How does a small protein grip a surface where aromatic rings, prolines and exposed backbone lie among charged side chains? It has to cover the nonpolar patches while leaving polar groups with either a partner or access to water. This is the problem that a site on cytidine deaminase from Parabasalia poses for a 66-residue minibinder.

Target sequence: MAYHTSDEDIKRLFEVASAKKVNSYSPYSHFRVSAALLCRDGSIINGVNVENCSYPNGCCAERSAIYSAISQGYKDFVAILITSDMKDDFIYPCGMCRQVIAEWGNLEVISTKADGKEIKRYHISDLLPEASTPADLTK

Starting binder: GKKYKFLDDLQNYKGRRLVEYVKFKSKNRIYADLYYVDEKGKDIYVLFVEIDKDNRVLRIYEAFRV

The two are predicted to dock like this:
Amino acid sequence: MAYHTSDEDIKRLFEVASAKKVNSYSPYSHFRVSAALLCRDGSIINGVNVENCSYPNGCCAERSAIYSAISQGYKDFVAILITSDMKDDFIYPCGMCRQVIAEWGNLEVISTKADGKEIKRYHISDLLPEASTPADLTK
Amino acid sequence: GKKYKFLDDLQNYKGRRLVEYVKFKSKNRIYADLYYVDEKGKDIYVLFVEIDKDNRVLRIYEAFRV
Repeated sequence: MAYHTSDEDIKRLFEVASAKKVNSYSPYSHFRVSAALLCRDGSIINGVNVENCSYPNGCCAERSAIYSAISQGYKDFVAILITSDMKDDFIYPCGMCRQVIAEWGNLEVISTKADGKEIKRYHISDLLPEASTPADLTK
Repeated sequence: GKKYKFLDDLQNYKGRRLVEYVKFKSKNRIYADLYYVDEKGKDIYVLFVEIDKDNRVLRIYEAFRV
């Protein structure tokens, strides 16, 4: 059964992501992205984009949140909210981030405009159909 | 036809120049994140695509800022 994030939790996720967006390291694009990862127990872990002068070595906000959560011992991710500086459009995860998210299950992926009032909702299976899962690496 | 038949046809996209890409495999599909910069080298865009083993573009998913 695919997870459905409550309106209350969407608000909490946006508040965390929006508040932490200032920590973005984006000297090359000047474009801040922030993510908030929701665990089943209600914990929220934030991440921001961290750019690198060799662009593929940068770390998207989504991966930052997931890697930080794992490093801190959090498990059971159910949703991730992504927001950015875009006022007029929705941000989408890059392909690498879609696969990193998909590793942890069929998470709900929530994209907001900068003010958080307009949202779009997906599950990671909508964004990367038939993604590799841990089961694909076992015989 | 199709404007972007092969990965090499994506060297320029919507006024932006391709500077690097990363390919990865997920199940039986091959994907790429293509990194573009504007003429001044300041704005970074990512184009997410699916390709086959011969670098034929099968699908263009989204273009977004990073």

Every structure and every effect on binding described here is computed, not measured. Each step mutates the working design, meaning the best binder so far, and is compared with it.

## Step 1: E20K

What does E20K, a charge reversal in the binder's first strand, do? It makes a poorer predicted binder. Glu20 rests against the target's Pro56, whereas the lysine variant cannot be placed reliably. A preference for negative charge is possible, though a proline contact does not explain it.

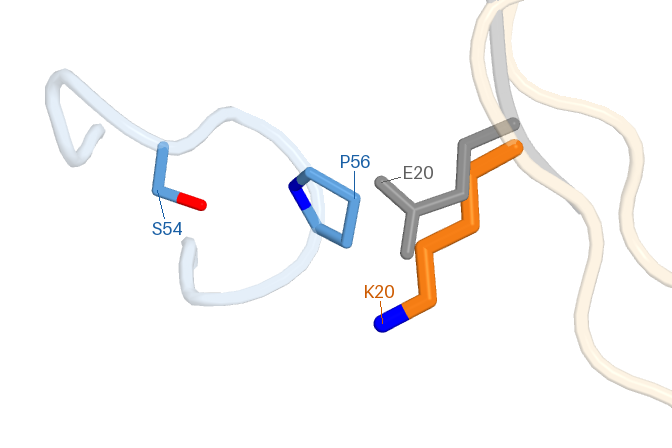
E20K is shown near target Ser54 and Pro56, with the old side chain gray, the new one orange and target residues blue. Dashes in these pictures mark polar contacts in a single prediction; the discussion ignores those that don't recur across predictions.

## Step 2: E20M and K27F

How do two nonpolar replacements, E20M and K27F, fare? By the model, the variant is far less likely to bind, and its position is uncertain. Besides the acid at 20, it gives up the loop residue Lys27, which lies against target Glu130 and Asp136. Phenylalanine may suit those acids badly, but either mutation could be responsible.

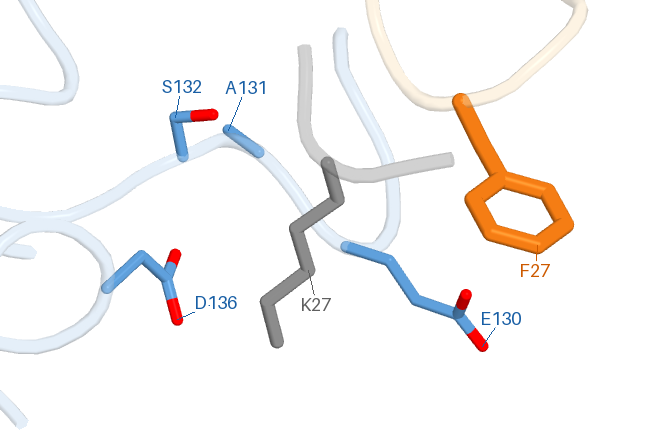
K27F is laid onto the earlier pose beside target Glu130, Ala131, Ser132 and Asp136.

## Step 3: F24I and F48Q

What follows when F24I and F48Q replace rings in the first and third strands? The result is a far poorer predicted binder, with no dependable placement. Binder Phe24 covers target Gly95 and Met96, while Phe48 covers Gly95, Arg98 and Leu128. Glycine leaves its backbone accessible, and broad rings plausibly cover it better than these replacements.

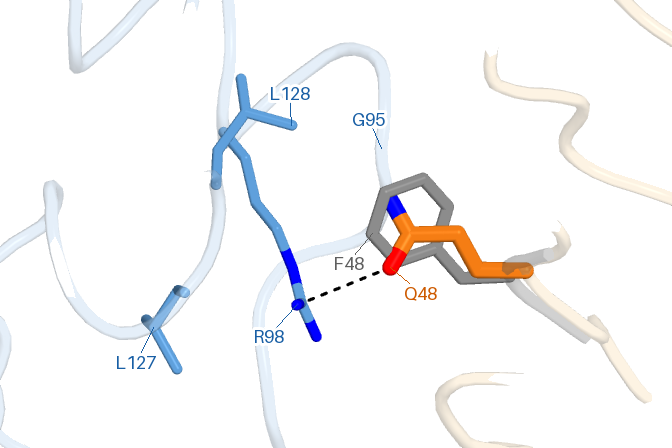
F48Q appears with target Gly95, Arg98, Leu127 and Leu128.

## Step 4: F48Y

Does the hydroxyl added by F48Y matter? Yes, the model finds binding less likely. The ring remains, yet no convincing complex emerges. Perhaps the space by target Gly95 and Leu128 offers a hydroxyl too little room or no hydrogen-bond partner.

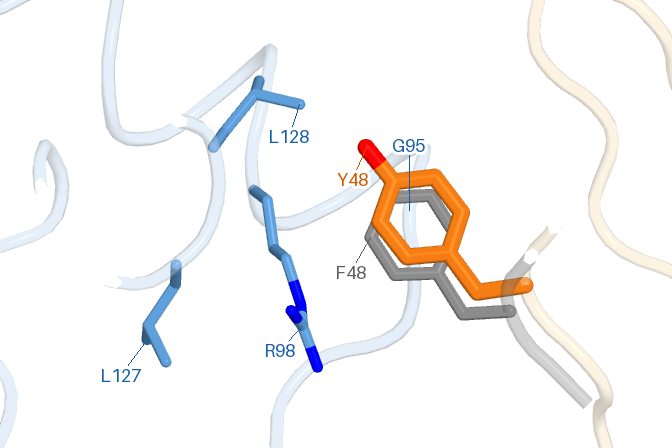
F48Y is drawn among target Gly95, Arg98, Leu127 and Leu128.

## Step 5: I44K and R65Y

What comes of I44K in the third strand with R65Y in the tail? Predicted binding is about the same. Lys44 keeps isoleucine's contacts with target Ser29 and Tyr55, loses Tyr28 and forms a salt bridge with Glu51. Tyr65 stays on target Phe31 and adds Met86, while binder Val66 loses its backbone hydrogen bond to Ser29. Gains and losses may cancel, and neither mutation is kept.

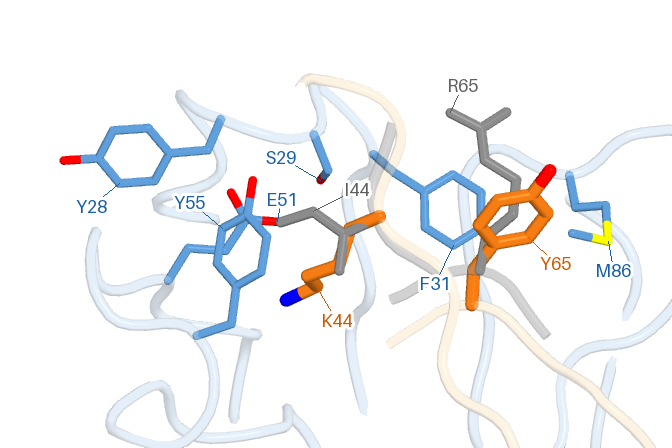
I44K and R65Y are shown with target Tyr28, Ser29, Phe31, Glu51, Tyr55 and Met86.

## Step 6: K27N

What happens when K27N removes a loop charge? The variant is about as likely to bind, by the model. Asn27 trades lysine's packing against target Glu130 and Asp136 for a hydrogen bond to the Glu130 backbone. Its own backbone still bonds to target Ser132, which may explain the tolerance. The working design retains lysine.

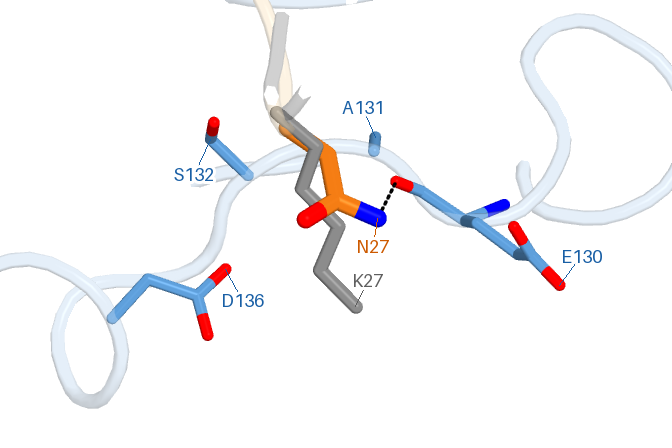
K27N sits beside target Glu130, Ala131, Ser132 and Asp136.

## Step 7: E20L and R65S

How does the binder respond to E20L with R65S? It becomes a poorer predicted binder. The original side chains touch target Pro56 and Phe31 respectively, but the variant has no trustworthy arrangement to compare. Losing the acid again accompanies a setback, although the shorter side chain at 65 could contribute.

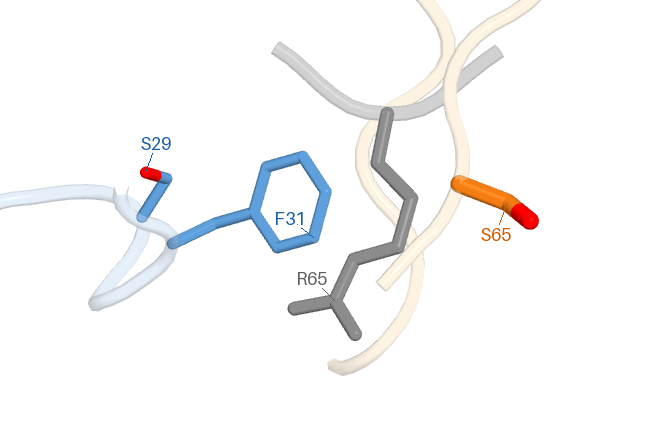
R65S is laid onto the earlier pose near target Ser29 and Phe31.

## Step 8: D43P

What does D43P do in the loop before the third strand? It yields a better predicted binder and enters the working design. Asp43 has no lasting target contact, whereas Pro43 nestles against target Tyr28, Ser29 and Tyr55. Binder Ile44 gives up those tyrosines, and Val66 loses its bond to target Ser29. Proline packs well against aromatic rings and restrains a loop, which may outweigh these losses.

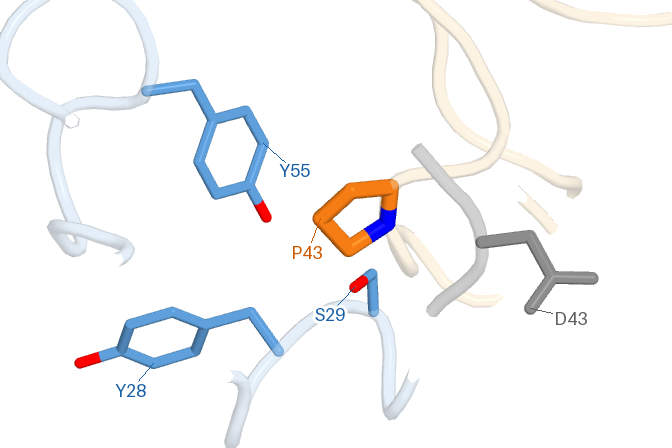
D43P is shown with target Tyr28, Ser29 and Tyr55.

## Step 9: V19T and F24I

Where do V19T and F24I, both in the first strand, lead? The model rates the variant less likely to bind and cannot settle its position. Threonine adds polarity where Val19 meets target Tyr55, and isoleucine removes the ring over target Gly95 and Met96. Either could disturb nonpolar packing.

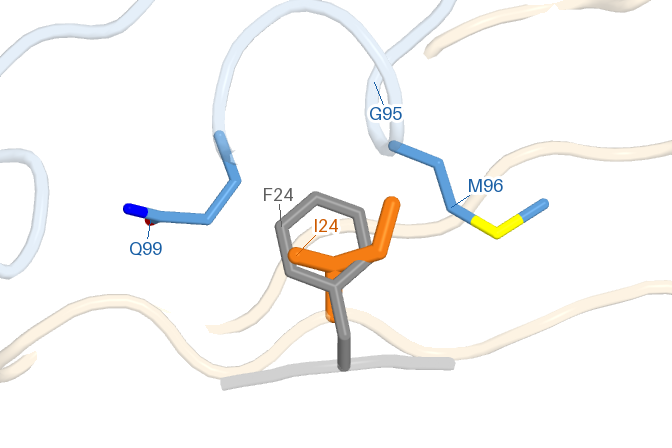
F24I appears beside target Gly95, Met96 and Gln99.

## Step 10: F24Y and F48E

What is the effect of F24Y together with F48E? Binding becomes far less likely, by the model, and no reliable complex is found. A hydroxyl and a carboxylate arrive where the binder's phenylalanines cover target Gly95. Burying them is probably costly, even with target Arg98 nearby, though their effects cannot be separated.

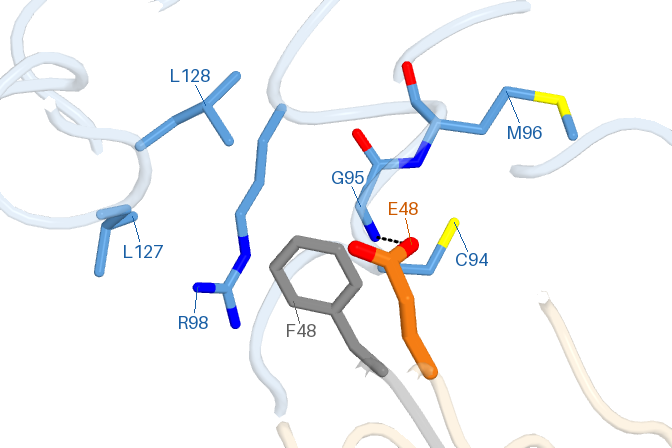
F48E is drawn with target residues including Gly95, Arg98 and Leu128.

## Step 11: E20D

Does shortening an acid through E20D change anything? It gives a better predicted binder and is carried forward. Asp20 touches target Pro56 just as glutamate does, so the contacts leave the gain unexplained. Taken with the lysine, methionine and leucine variants, it suggests that a compact, negative side chain suits this position.

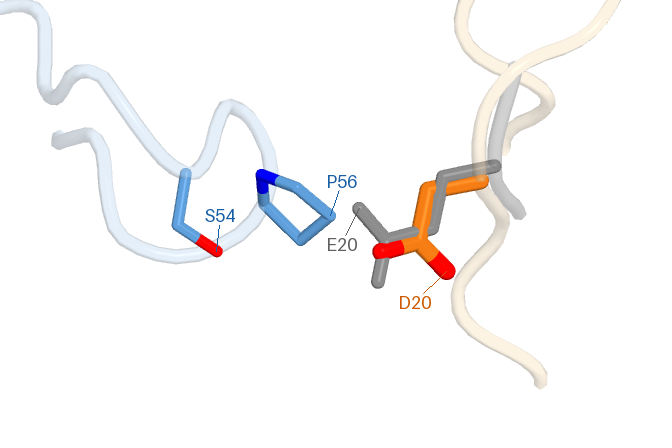
E20D lies near target Ser54 and Pro56.

## Step 12: E62D and R65H

How do the tail mutations E62D and R65H turn out? Predicted binding is essentially unchanged, and the pair is not adopted. Glu62 now only grazes target Tyr92 and Arg98, while Asp62 rests on Tyr92. His65 merely brushes target Phe31, where arginine makes fuller contact, so the changes may offset each other.

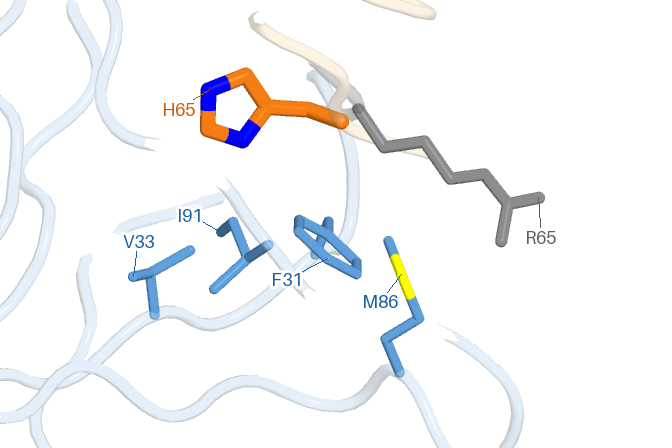
R65H appears with target Phe31, Val33, Met86 and Ile91.

## Step 13: V46I, E62D and A63S

What about V46I in the third strand, joined by E62D and A63S in the tail? By the model, this variant is more likely to bind, and all three mutations are kept. Ile46, like valine, only skims target Cys94, and Asp62 has no persistent contact. Ser63 meets target Tyr92 where alanine made no steady contact, and binder Phe64 gains target Ile91. A better-seated tail is a reasonable inference, but no single mutation can take the credit.

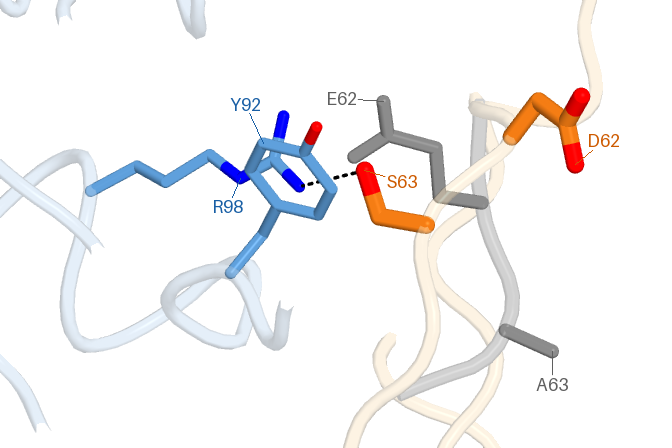
A63S and E62D are shown near target Tyr92 and Arg98, with the old binder laid onto the new pose.

## Step 14: S63L

What does the larger side chain of S63L bring? It makes a far poorer predicted binder. Leu63 loses serine's contact with target Tyr92, binder Phe64 shifts from target Ile91 to Tyr92 and Pro93, and Val66 leaves target Phe31. Bulk at 63 seems to rearrange the tail, at a cost that a new salt bridge from Asp62 to target Arg98 does not repay.

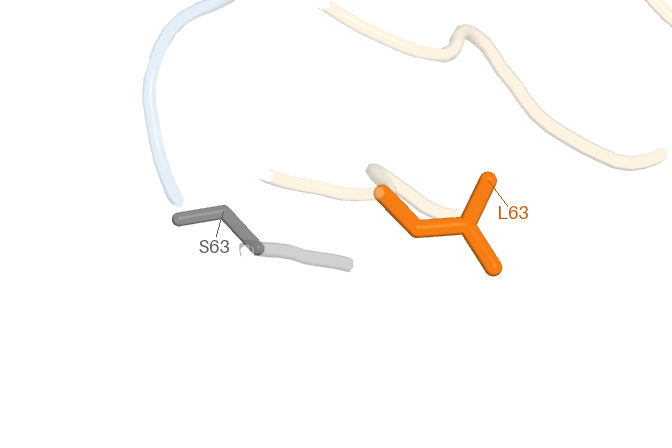
S63L is shown with the old binder laid onto the new pose and no target residue close enough to draw.

## Step 15: K27R and Y61H

How does K27R fare alongside Y61H in the fourth strand? The pair produces a better predicted binder and joins the working design. Arg27 gives up target Glu130 but preserves the backbone bond to Ser132 and forms a salt bridge with Asp136. His61 loses tyrosine's faint contact with target Arg98 and Leu127. Arginine's broad charged tip suits a carboxylate and may explain the gain, although neither mutation is tested alone.

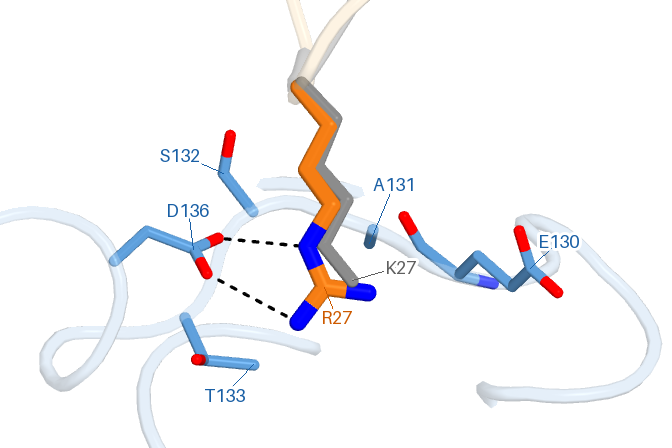
K27R is drawn beside target Glu130, Ala131, Ser132, Thr133 and Asp136.

## Step 16: Y31F and S63W

What results from Y31F in the second strand plus S63W? The variant is far less likely to bind, by the model. Binder Phe31 keeps tyrosine's contact with target Leu128, but Trp63 loses serine's packing against Tyr92 and hydrogen bond to Arg98. Binder Phe64 loses target Met86 and its backbone bond to Tyr92, and Arg65 leaves target Cys60. As with S63L, Phe64 settles against target Tyr92 and Pro93 while Asp62 pairs with Arg98. That resemblance points to bulk at 63, without clearing Y31F.

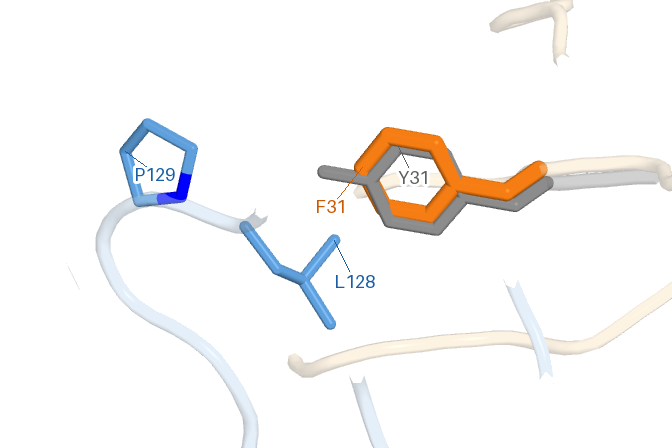
Y31F appears next to target Leu128 and Pro129.

## Step 17: R27W

What happens when R27W puts a large ring in the loop? It gives a poorer predicted binder. Trp27 touches target Leu137 but abandons arginine's contacts, including the Asp136 salt bridge and the backbone bond to Ser132. Binder Val37 also leaves target Tyr55. The new nonpolar contact apparently cannot replace the loop's polar attachment.

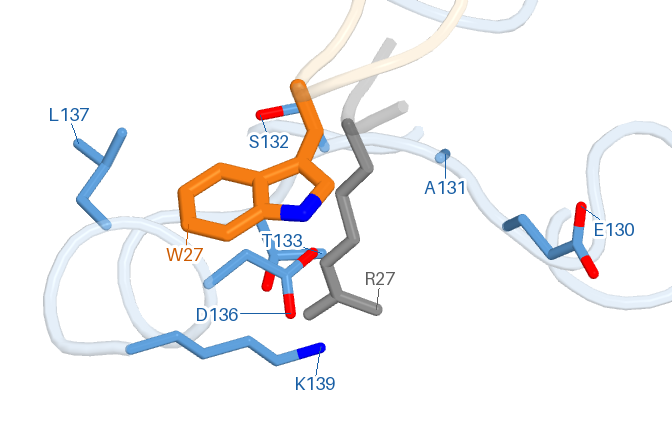
R27W is shown with target residues including Ser132, Asp136 and Leu137.

## What this target wants

The best design comes from step 15 and carries E20D, K27R, D43P, V46I, Y61H, E62D and A63S. It is a far better predicted binder than the start, and its interface is modelled with confidence.

Final binder: GKKYKFLDDLQNYKGRRLVDYVKFKSRNRIYADLYYVDEKGKPIYILFVEIDKDNRVLRIHDSFRV

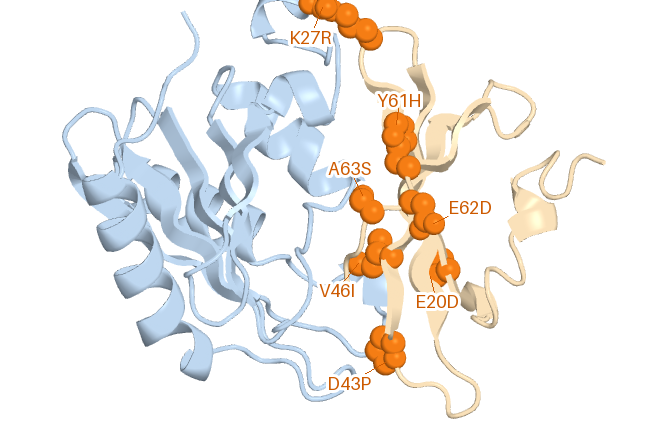
The final complex shows the target in pale blue and the binder in pale orange, with side chains that differ from the start as orange spheres.

At the center, the predictions favor phenylalanines at binder positions 24 and 48, covering target Gly95 and its neighbors. Binder Val19, Val22, Tyr35 and Val37 extend the packing over target Tyr55 and Pro56, accompanied by a short acid at 20 and proline at 43. Binder Asp33 hydrogen-bonds to the backbone of target Gly95 and Met96, and Ser26 to target Gln99 and Ser132, although neither position is tested by mutation.

At the edges, the predictions favor a polar residue at 27 that preserves the backbone bond to target Ser132, with arginine also pairing with Asp136. They favor a small residue such as serine at 63, in a tail that lies along target Phe31, Ile91 and Tyr92. They weigh against polar replacements at 48, bulk at 63 and aromatic rings at 27. Less certainly, because the evidence comes largely from combined mutations, they also weigh against giving up the acid at 20 or the phenylalanine at 24.